# Designing a minibinder for a Pseudomonas lipocalin-like protein

A phenylalanine on a short helix of the target, a lipocalin-like domain-containing protein from Pseudomonas, was the site's landmark. The starting 70-residue minibinder surrounded this ring with side chains from two helices, a strand and a loop.

Target sequence: MALVAVLSGIATIYATFHETNPNNPRFIGRWTTDYTYPITNGTFEFKGMTEYFRNGRYNVNGIVFVDGTVEAKPYRLEYSVNGAGSWTADSSLLSFTLADMKSIPKSYVINGTAISPSLVAKFAGPSLPNFSDGLASGASDELKILMINDNEITLEGKDPAGNAFTLQTYRQH

Starting binder: SEIDQAFQLIEVFKFLNPFKENFKFGPEVSEEAVKELARRAKKRYADSNLDIYYFYDEELGIWVIRFKLR

The predicted pose of the binder on its target:
């Protein structure tokens, strides 16, 4: 399975939106998370923060880690990511669209050898640091709200293979 | 070496993006470096179903290695 489905590390694209749903005010604010899901011969992880605004916008920032092996060689890639888009939520679903995303490579360790960020930028800057390359405009997803209170939200999403995974977010005060 | 590490980046690119055809280099990378990296890519992926060659993209002003599925 190709890593093409690692589309920013936030969500898998769905074409459907919930029309005219009112925003759930419990989402408003800053929320930290640390979630993982499997990829071919490896693991995707996102550690970061999402801020939901009352006007239906959100910002997300954090670190993406991609660990795995290719032909028995270990690799670990780390990116600083920043994204923005729109969100809606009702009592059961959070829907969001990623409108813009930027990524900056922080660390590339391949088969035990660290490759400097300047070398990555020189040789592969157009090819590797941009996770959003190839994303459809208006990439979107829906997550089920399994639990929500003033301090914690538990969501259920689908990884690129279609398997359910849960993520927990905690209000940052 | 710098070329050795650049080739490792190409290998990671190909693994992460098996269906993308183009590896685009930064604008300061020389043709000589790209030619050598393309030579290594042809050898490394000789058993795969790929035509591998390099070209200059006039619009972007950069060199590119293309991995075209046969």
């Amino acid at each position: 399975m190709a890593l093409v489905a690692v589309l920013s590390g936030i969500a898998t694209i769905y074409a459907t939106f919930h029309e005219t749903n009112p925003n759930n005010p419990r989402f408003i604010g800053r929320w930290t998370t640390d979630y993982t899901y499997p990829i071919t011969n490896g693991t995707f992880e996102f550690k970061g923060m999402t801020e939901y605004f009352r006007n239906g916008r959100y910002n997300v920032n954090g670190i993406v880690f991609v660990d795995g092996t290719v032909e028995a060689k270990p690799y670990r890639l780390e990116y600083s990511v920043n994204g923005a888009g729109s969100w809606t939520a009702d009592s059961s679903l959070l829907s969001f669209t990623l409108a813009d995303m930027k990524s900056i490579p922080k660390s590339y360790v391949i088969n035990g050898t660290a490759i400097s960020p300047s070398l990555v930028a020189k040789f592969a800057g157009p090819s590797l640091p941009n996770f959003s390359d190839g994303l459809a405009s208006g990439a979107s997803d829906e997550l089920k709200i399994l639990m929500i209170n003033d301090n914690e939200i538990t969501l259920e999403g689908k990884d690129p293979a279609g398997n359910a995974f849960t993520l927990q977010t905690y209000r940052q005060h | 070496s710098e070329i050795d590490q650049a080739f490792q980046l190409i290998e990671v690119f190909k693994f992460l993006n098996p269906f993308k055809e183009n590896f685009k280099f930064g604008p300061e990378v020389s043709e000589e470096a790209v030619k050598e990296l393309a030579r290594r890519a042809k050898k490394r992926y000789a058993d795969s179903n790929l035509d591998i060659y390099y070209f200059y993209d006039e619009e972007l002003g950069i060199w590119v290695i293309r991995f075209k599925l046969r």

That landmark was target Phe123. Every structure and binding verdict here came from computation, with nothing measured experimentally. Each design was made from, and compared with, the best so far, called the reference.

## 1. K24R+L37E+R44Q

In the starting binder, Lys24 lay against target Pro126 and hydrogen-bonded through the backbone to Ser127. Binder Leu37 touched target Phe123, and binder Arg44 formed a salt bridge with target Glu71.

This design scored far below the reference and could not be placed reliably on the target. Putting a charge beside Phe123 and removing a salt bridge were both plausible causes, but their effects could not be separated.

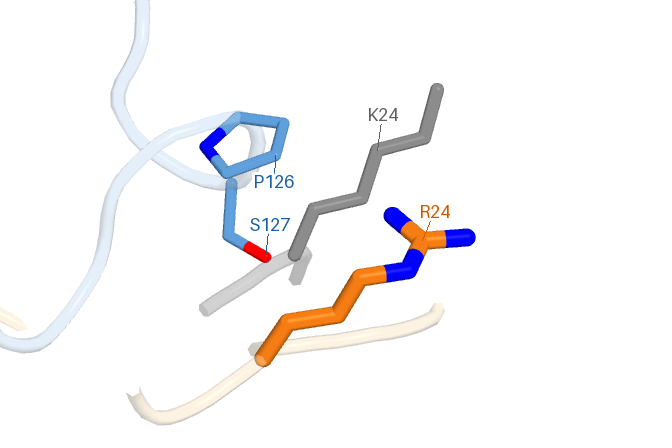
K24R near target Pro126 and Ser127, with the old side chain gray, the new one orange and target residues blue. Here and below, any dashes link polar atoms that lie close in one sampled model; a bond that most other predictions lack is treated as absent in the text.

## 2. F23L

Binder Phe23, on the first strand, rested on target Phe123, Ala124 and Ser127.

The ranking hardly moved, so the reference stayed. Leucine only grazed Ser127, suggesting that the phenyl ring's packing had contributed little.

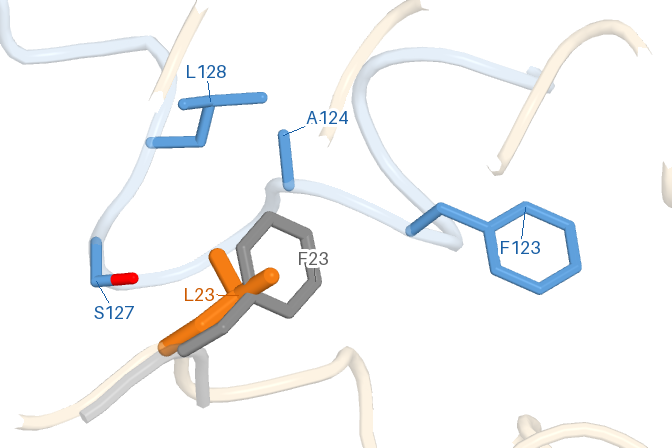
F23L beside target Phe123, Ala124, Ser127 and Leu128.

## 3. L9F+L37I

Leu9, on the binder's first helix, sat among target Tyr108, Ile115, Val120, Ala124 and Leu128. Binder Leu37 contacted target Phe123.

The pair underperformed in silico. Binder Phe9 reached target Ile110 but lost Ile115 and Leu128, while binder Ile37 scarcely met Phe123. Both remained hydrophobic, so a poorer shape match at either position may have been responsible.

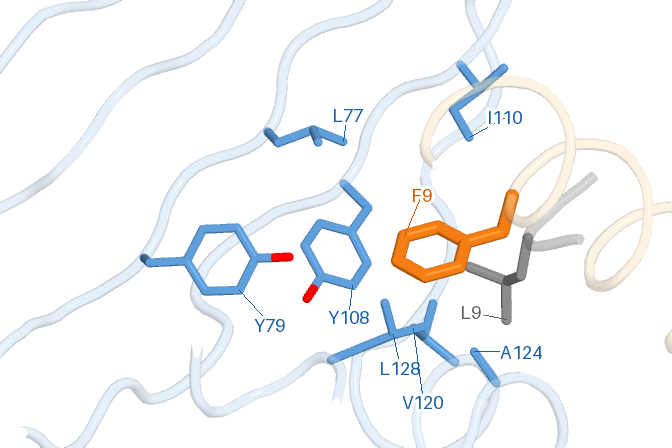
L9F among target Tyr108, Ile110, Val120, Ala124 and Leu128.

## 4. L16Q

Binder Leu16, further along the first helix, only brushed target Tyr75 and Leu77.

The design scored level with the reference and was not retained. Glutamine packed against Tyr75 and hydrogen-bonded to it, perhaps just repaying the cost of taking its amide out of water.

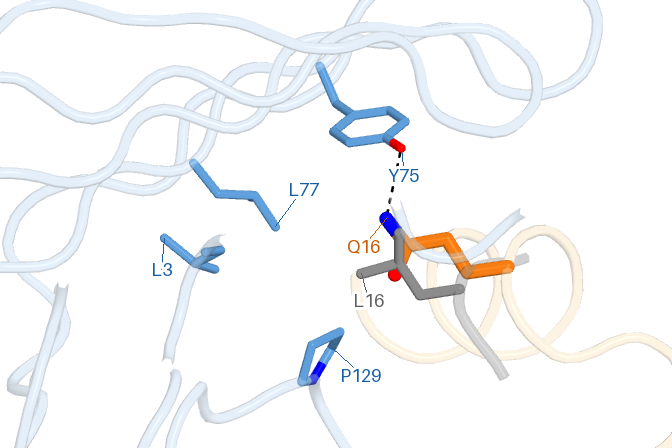
L16Q near target Tyr75 and Leu77.

## 5. F23H

The binder's Phe23 still lay across target Phe123, Ala124 and Ser127.

Histidine was predicted to improve binding, and this design became the reference. His23 kept the contacts with Ala124 and Ser127 and hydrogen-bonded to the backbone of Phe123. Neither phenylalanine nor leucine has a side chain able to make that bond, which probably explained the gain. Contacts along the binder's first helix also shifted, with Phe13 reaching target Tyr108 and Ala124.

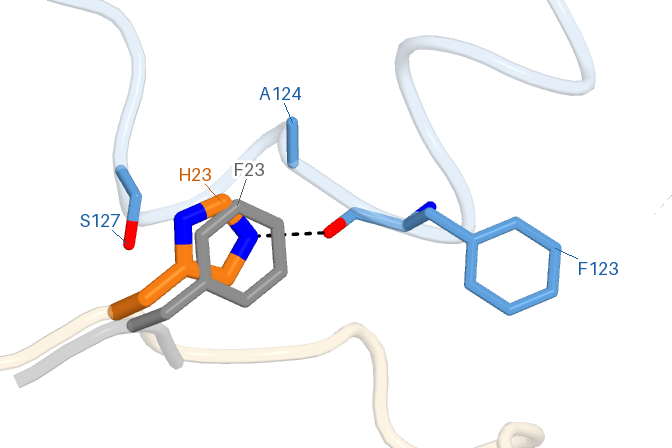
F23H beside target Phe123, Ala124 and Ser127.

## 6. E2I+F15L+F25L

Binder Glu2 touched target Leu119 and Phe123 and formed a salt bridge with Lys122. Binder Phe15 now met target Thr40, Asn41 and Val70, while binder Phe25 leaned on Phe123.

The combination ranked far worse. Of Glu2's partners, Ile2 kept only Leu119. Leu15 barely reached target Thr40 and Tyr75, although Leu25 still touched Phe123. The lost salt bridge and thinner packing may both have mattered.

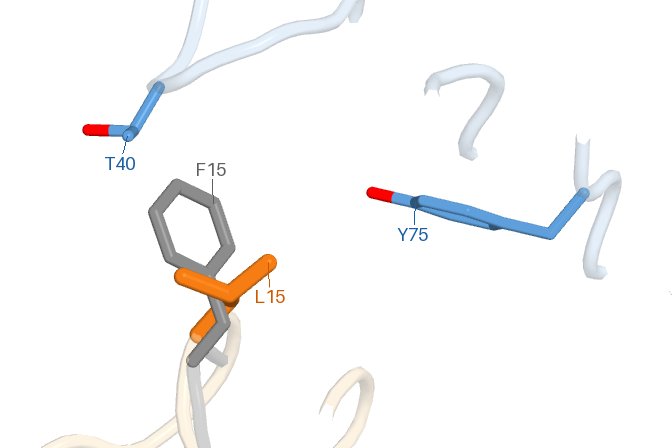
F15L near target Thr40 and Tyr75, with the old binder laid onto the new pose.

## 7. F15L+L16V+E28T

Binder Phe15 contacted target Thr40, Asn41 and Val70, and binder Leu16 touched target Tyr75. Glu28, in a binder loop, lay against target Lys122.

By the score, this design was inferior. Leu15 shifted to Tyr75, Val16 only skimmed target Leu77, and Thr28 almost lost Lys122. All the replacements were smaller, which likely loosened the fit, though none could be blamed individually.

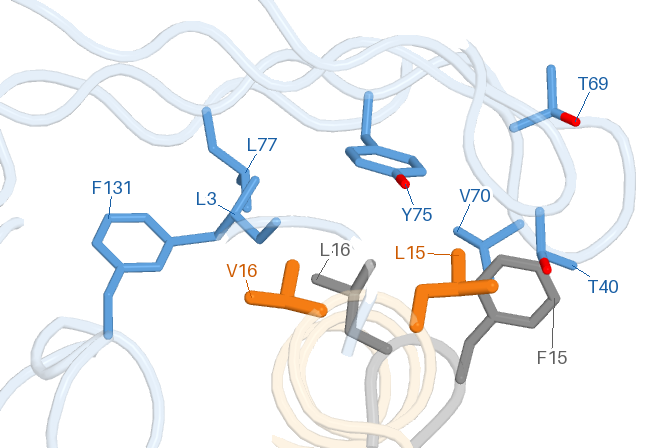
F15L+L16V near target Thr40, Val70, Tyr75 and Leu77.

## 8. G26A

Gly26, in the same binder loop, made a backbone-to-backbone hydrogen bond with target Lys122.

Predicted binding was essentially unchanged, and glycine stayed. Alanine preserved the bond and added contact with Lys122, so there seemed to be room for a methyl group but little reward for it.

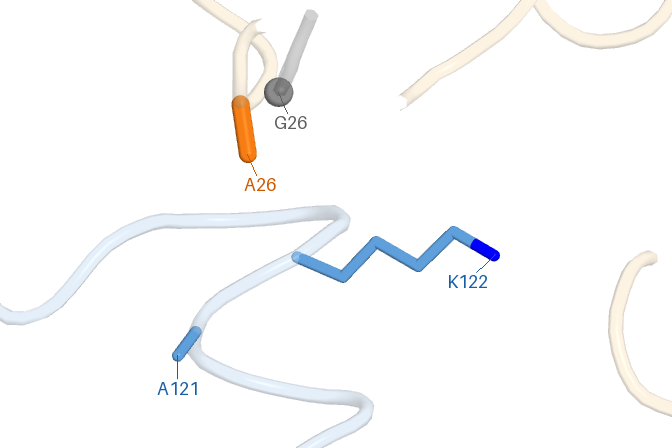
G26A beside target Ala121 and Lys122.

## 9. Q5F+L9T

Binder Gln5 lay on target Ile115 and Leu119. One helical turn away, binder Leu9 touched target Tyr108, Ile110, Ile115 and Val120.

These substitutions scored far below the reference, leaving no dependable model of the complex. Short, polar threonine may have filled the hydrophobic patch poorly, or the new ring at position 5 may have crowded it.

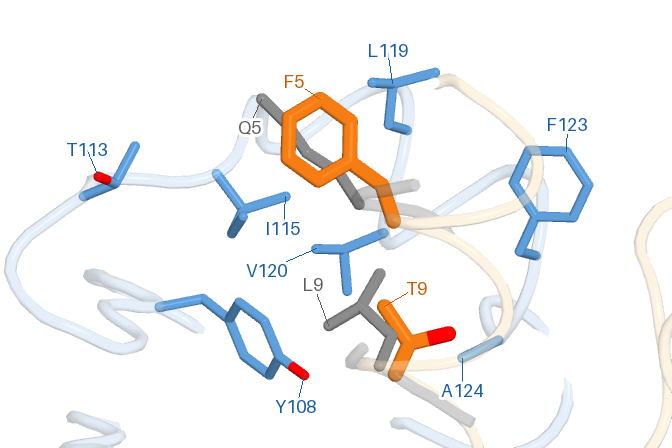
Q5F+L9T near target Tyr108, Ile115, Leu119 and Val120.

## 10. Q8I

Gln8, on the binder's first helix, rested against target Ile110.

The substitution was predicted to impair binding. Ile8 still touched Ile110, but binder Leu9 no longer did, and a salt bridge between binder Glu11 and target Lys73 disappeared. Isoleucine branches close to the backbone, which may have disturbed how the helix sat.

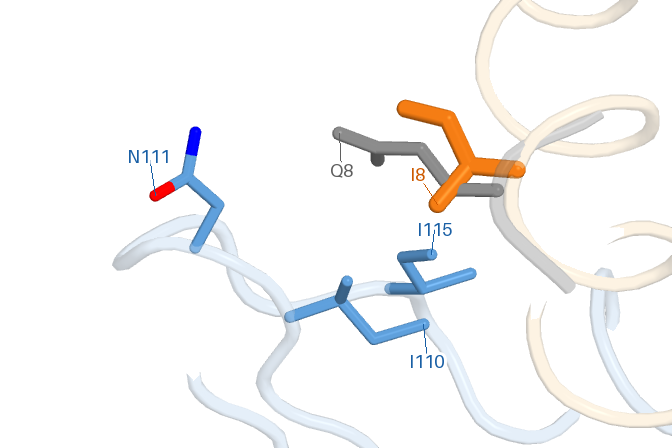
Q8I near target Ile110, Asn111 and Ile115.

## 11. E2Q+F13E

Binder Glu2 paired with target Lys122 and touched Leu119 and Phe123. Binder Phe13 contacted target Tyr108, Ala124, Leu128 and Pro129.

The design ranked worse. Gln2 touched only Leu119, and Glu13 only target Ser127. Removing a complementary charge could have hurt, as could introducing one beside a largely nonpolar surface.

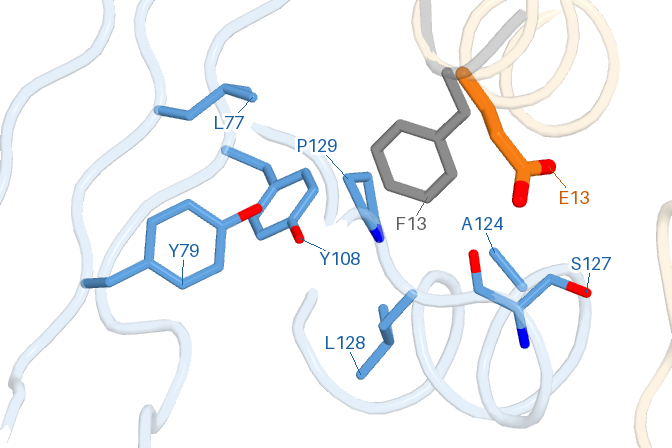
F13E near target Tyr108, Ala124, Ser127, Leu128 and Pro129.

## 12. Q8L+F13L+N22D

Binder Gln8 touched target Ile110, and binder Phe13 met target Tyr108, Ala124, Leu128 and Pro129. Asn22, on the binder's first strand, just grazed target Ser127.

This combination outperformed the reference in silico, and all three substitutions were carried forward. Leu8 packed against target Lys73 as well as Ile110, Leu13 kept only Leu128, and Asp22 remained marginal. Leucine suits a helix better than isoleucine does, a possible reason for the contrast with Q8I. Still, the contacts did not clearly explain the gain, and no substitution was tested alone.

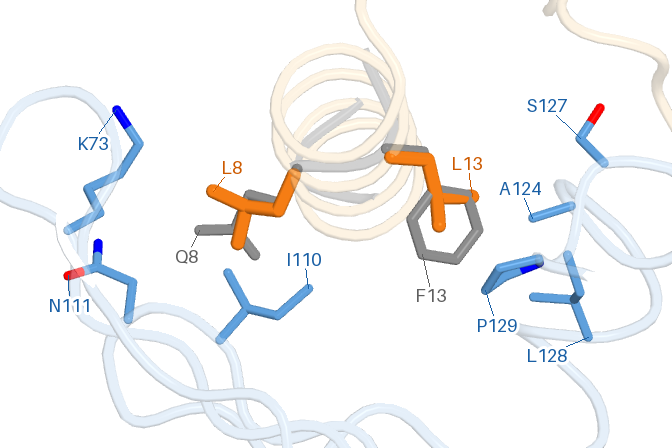
Q8L+F13L near target Lys73, Ile110, Ala124 and Leu128.

## 13. V12W+F15H

Binder Val12 touched target Tyr75 and Ile110, while binder Phe15 lay against target Thr40, Asn41 and Val70.

The pair scored above the reference and replaced it. Trp12 kept valine's partners and extended to target Leu77 and Phe131. His15 packed against target Glu71 and hydrogen-bonded to it. A broad ring covering hydrophobic surface and a polar ring meeting a carboxylate both made chemical sense, so either or both could have helped.

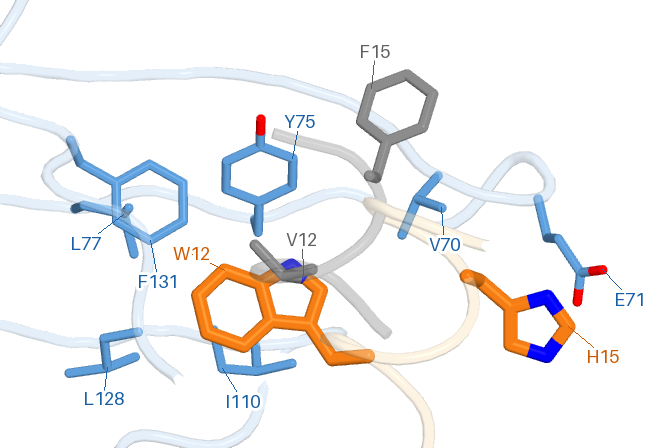
V12W+F15H near target Glu71, Tyr75, Leu77, Ile110 and Phe131.

## 14. L9R

In the new reference, binder Leu9 nestled against target Ile115, Val120 and Ala124.

Arginine ranked far worse, and no trustworthy binding pose emerged. Its long, charged side chain was probably incompatible with this nonpolar patch.

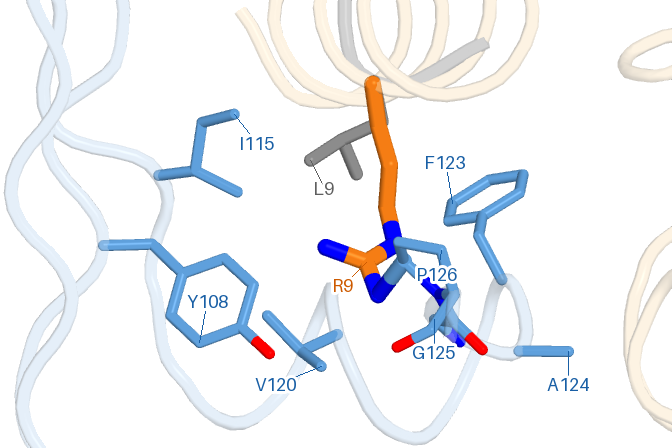
L9R near target Ile115, Val120, Phe123 and Ala124.

## 15. L9Q

This substitution again replaced the binder leucine facing target Ile115, Val120 and Ala124.

The design was far inferior by the score. Glutamine touched those same residues, so the contacts alone did not explain the drop. Most likely its amide gave up water without gaining a hydrogen-bond partner: reaching a surface is not the same as suiting it.

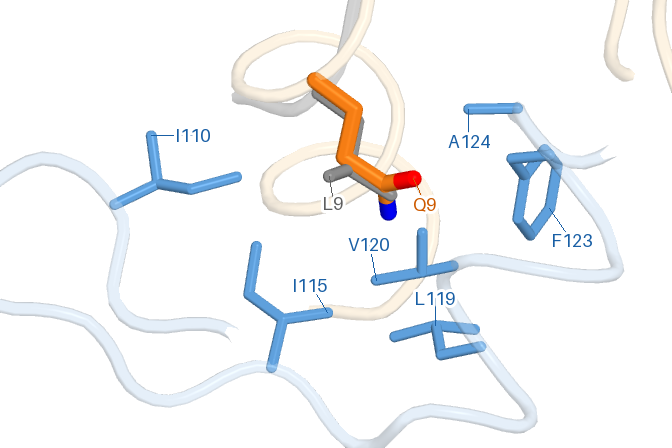
L9Q among target Ile115, Val120 and Ala124.

## What the predictions favored

Design 13 was the best overall. It carried Q8L+V12W+F13L+F15H+N22D+F23H, ranked far better than the starting binder and had a confidently predicted interface.

Final binder: SEIDQAFLLIEWLKHLNPFKEDHKFGPEVSEEAVKELARRAKKRYADSNLDIYYFYDEELGIWVIRFKLR

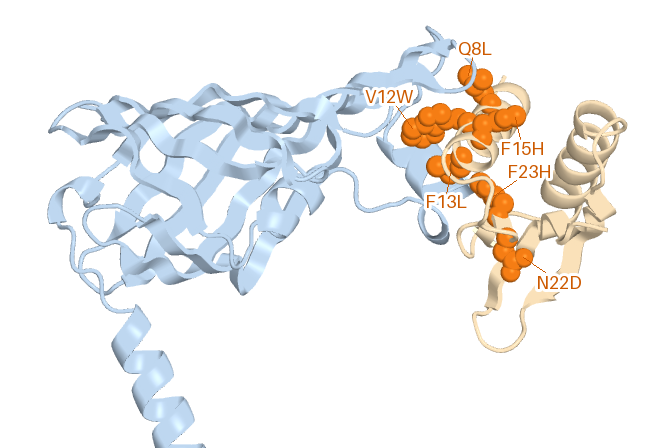
The final complex, with the target pale blue, the binder pale orange and side chains that differ from the start as orange spheres.

The predictions favored a hydrophobic face on the binder's first helix. Leu9, against target Ile115, Val120 and Ala124, had the strongest support, since every design replacing it ranked lower. Around it, the best design placed Leu8 on target Ile110, Trp12 across target Tyr75, Leu77 and Phe131, and Leu13 on target Leu128, although these were tested only in combinations.

Binder Ala6, Phe25, Val29 and Leu37 provided nonpolar packing around target Phe123. Polar groups were favored where they had a partner, most clearly binder His23 with the Phe123 backbone. Binder His15 and Arg44 engaged target Glu71, while binder Glu2 and the Gly26 backbone engaged target Lys122.

The predictions argued against polar or charged side chains at binder position 9 and isoleucine at position 8. More tentatively, they discouraged acids at positions 13 and 37, leucine at position 15, and giving up the salt bridges at positions 2 and 44.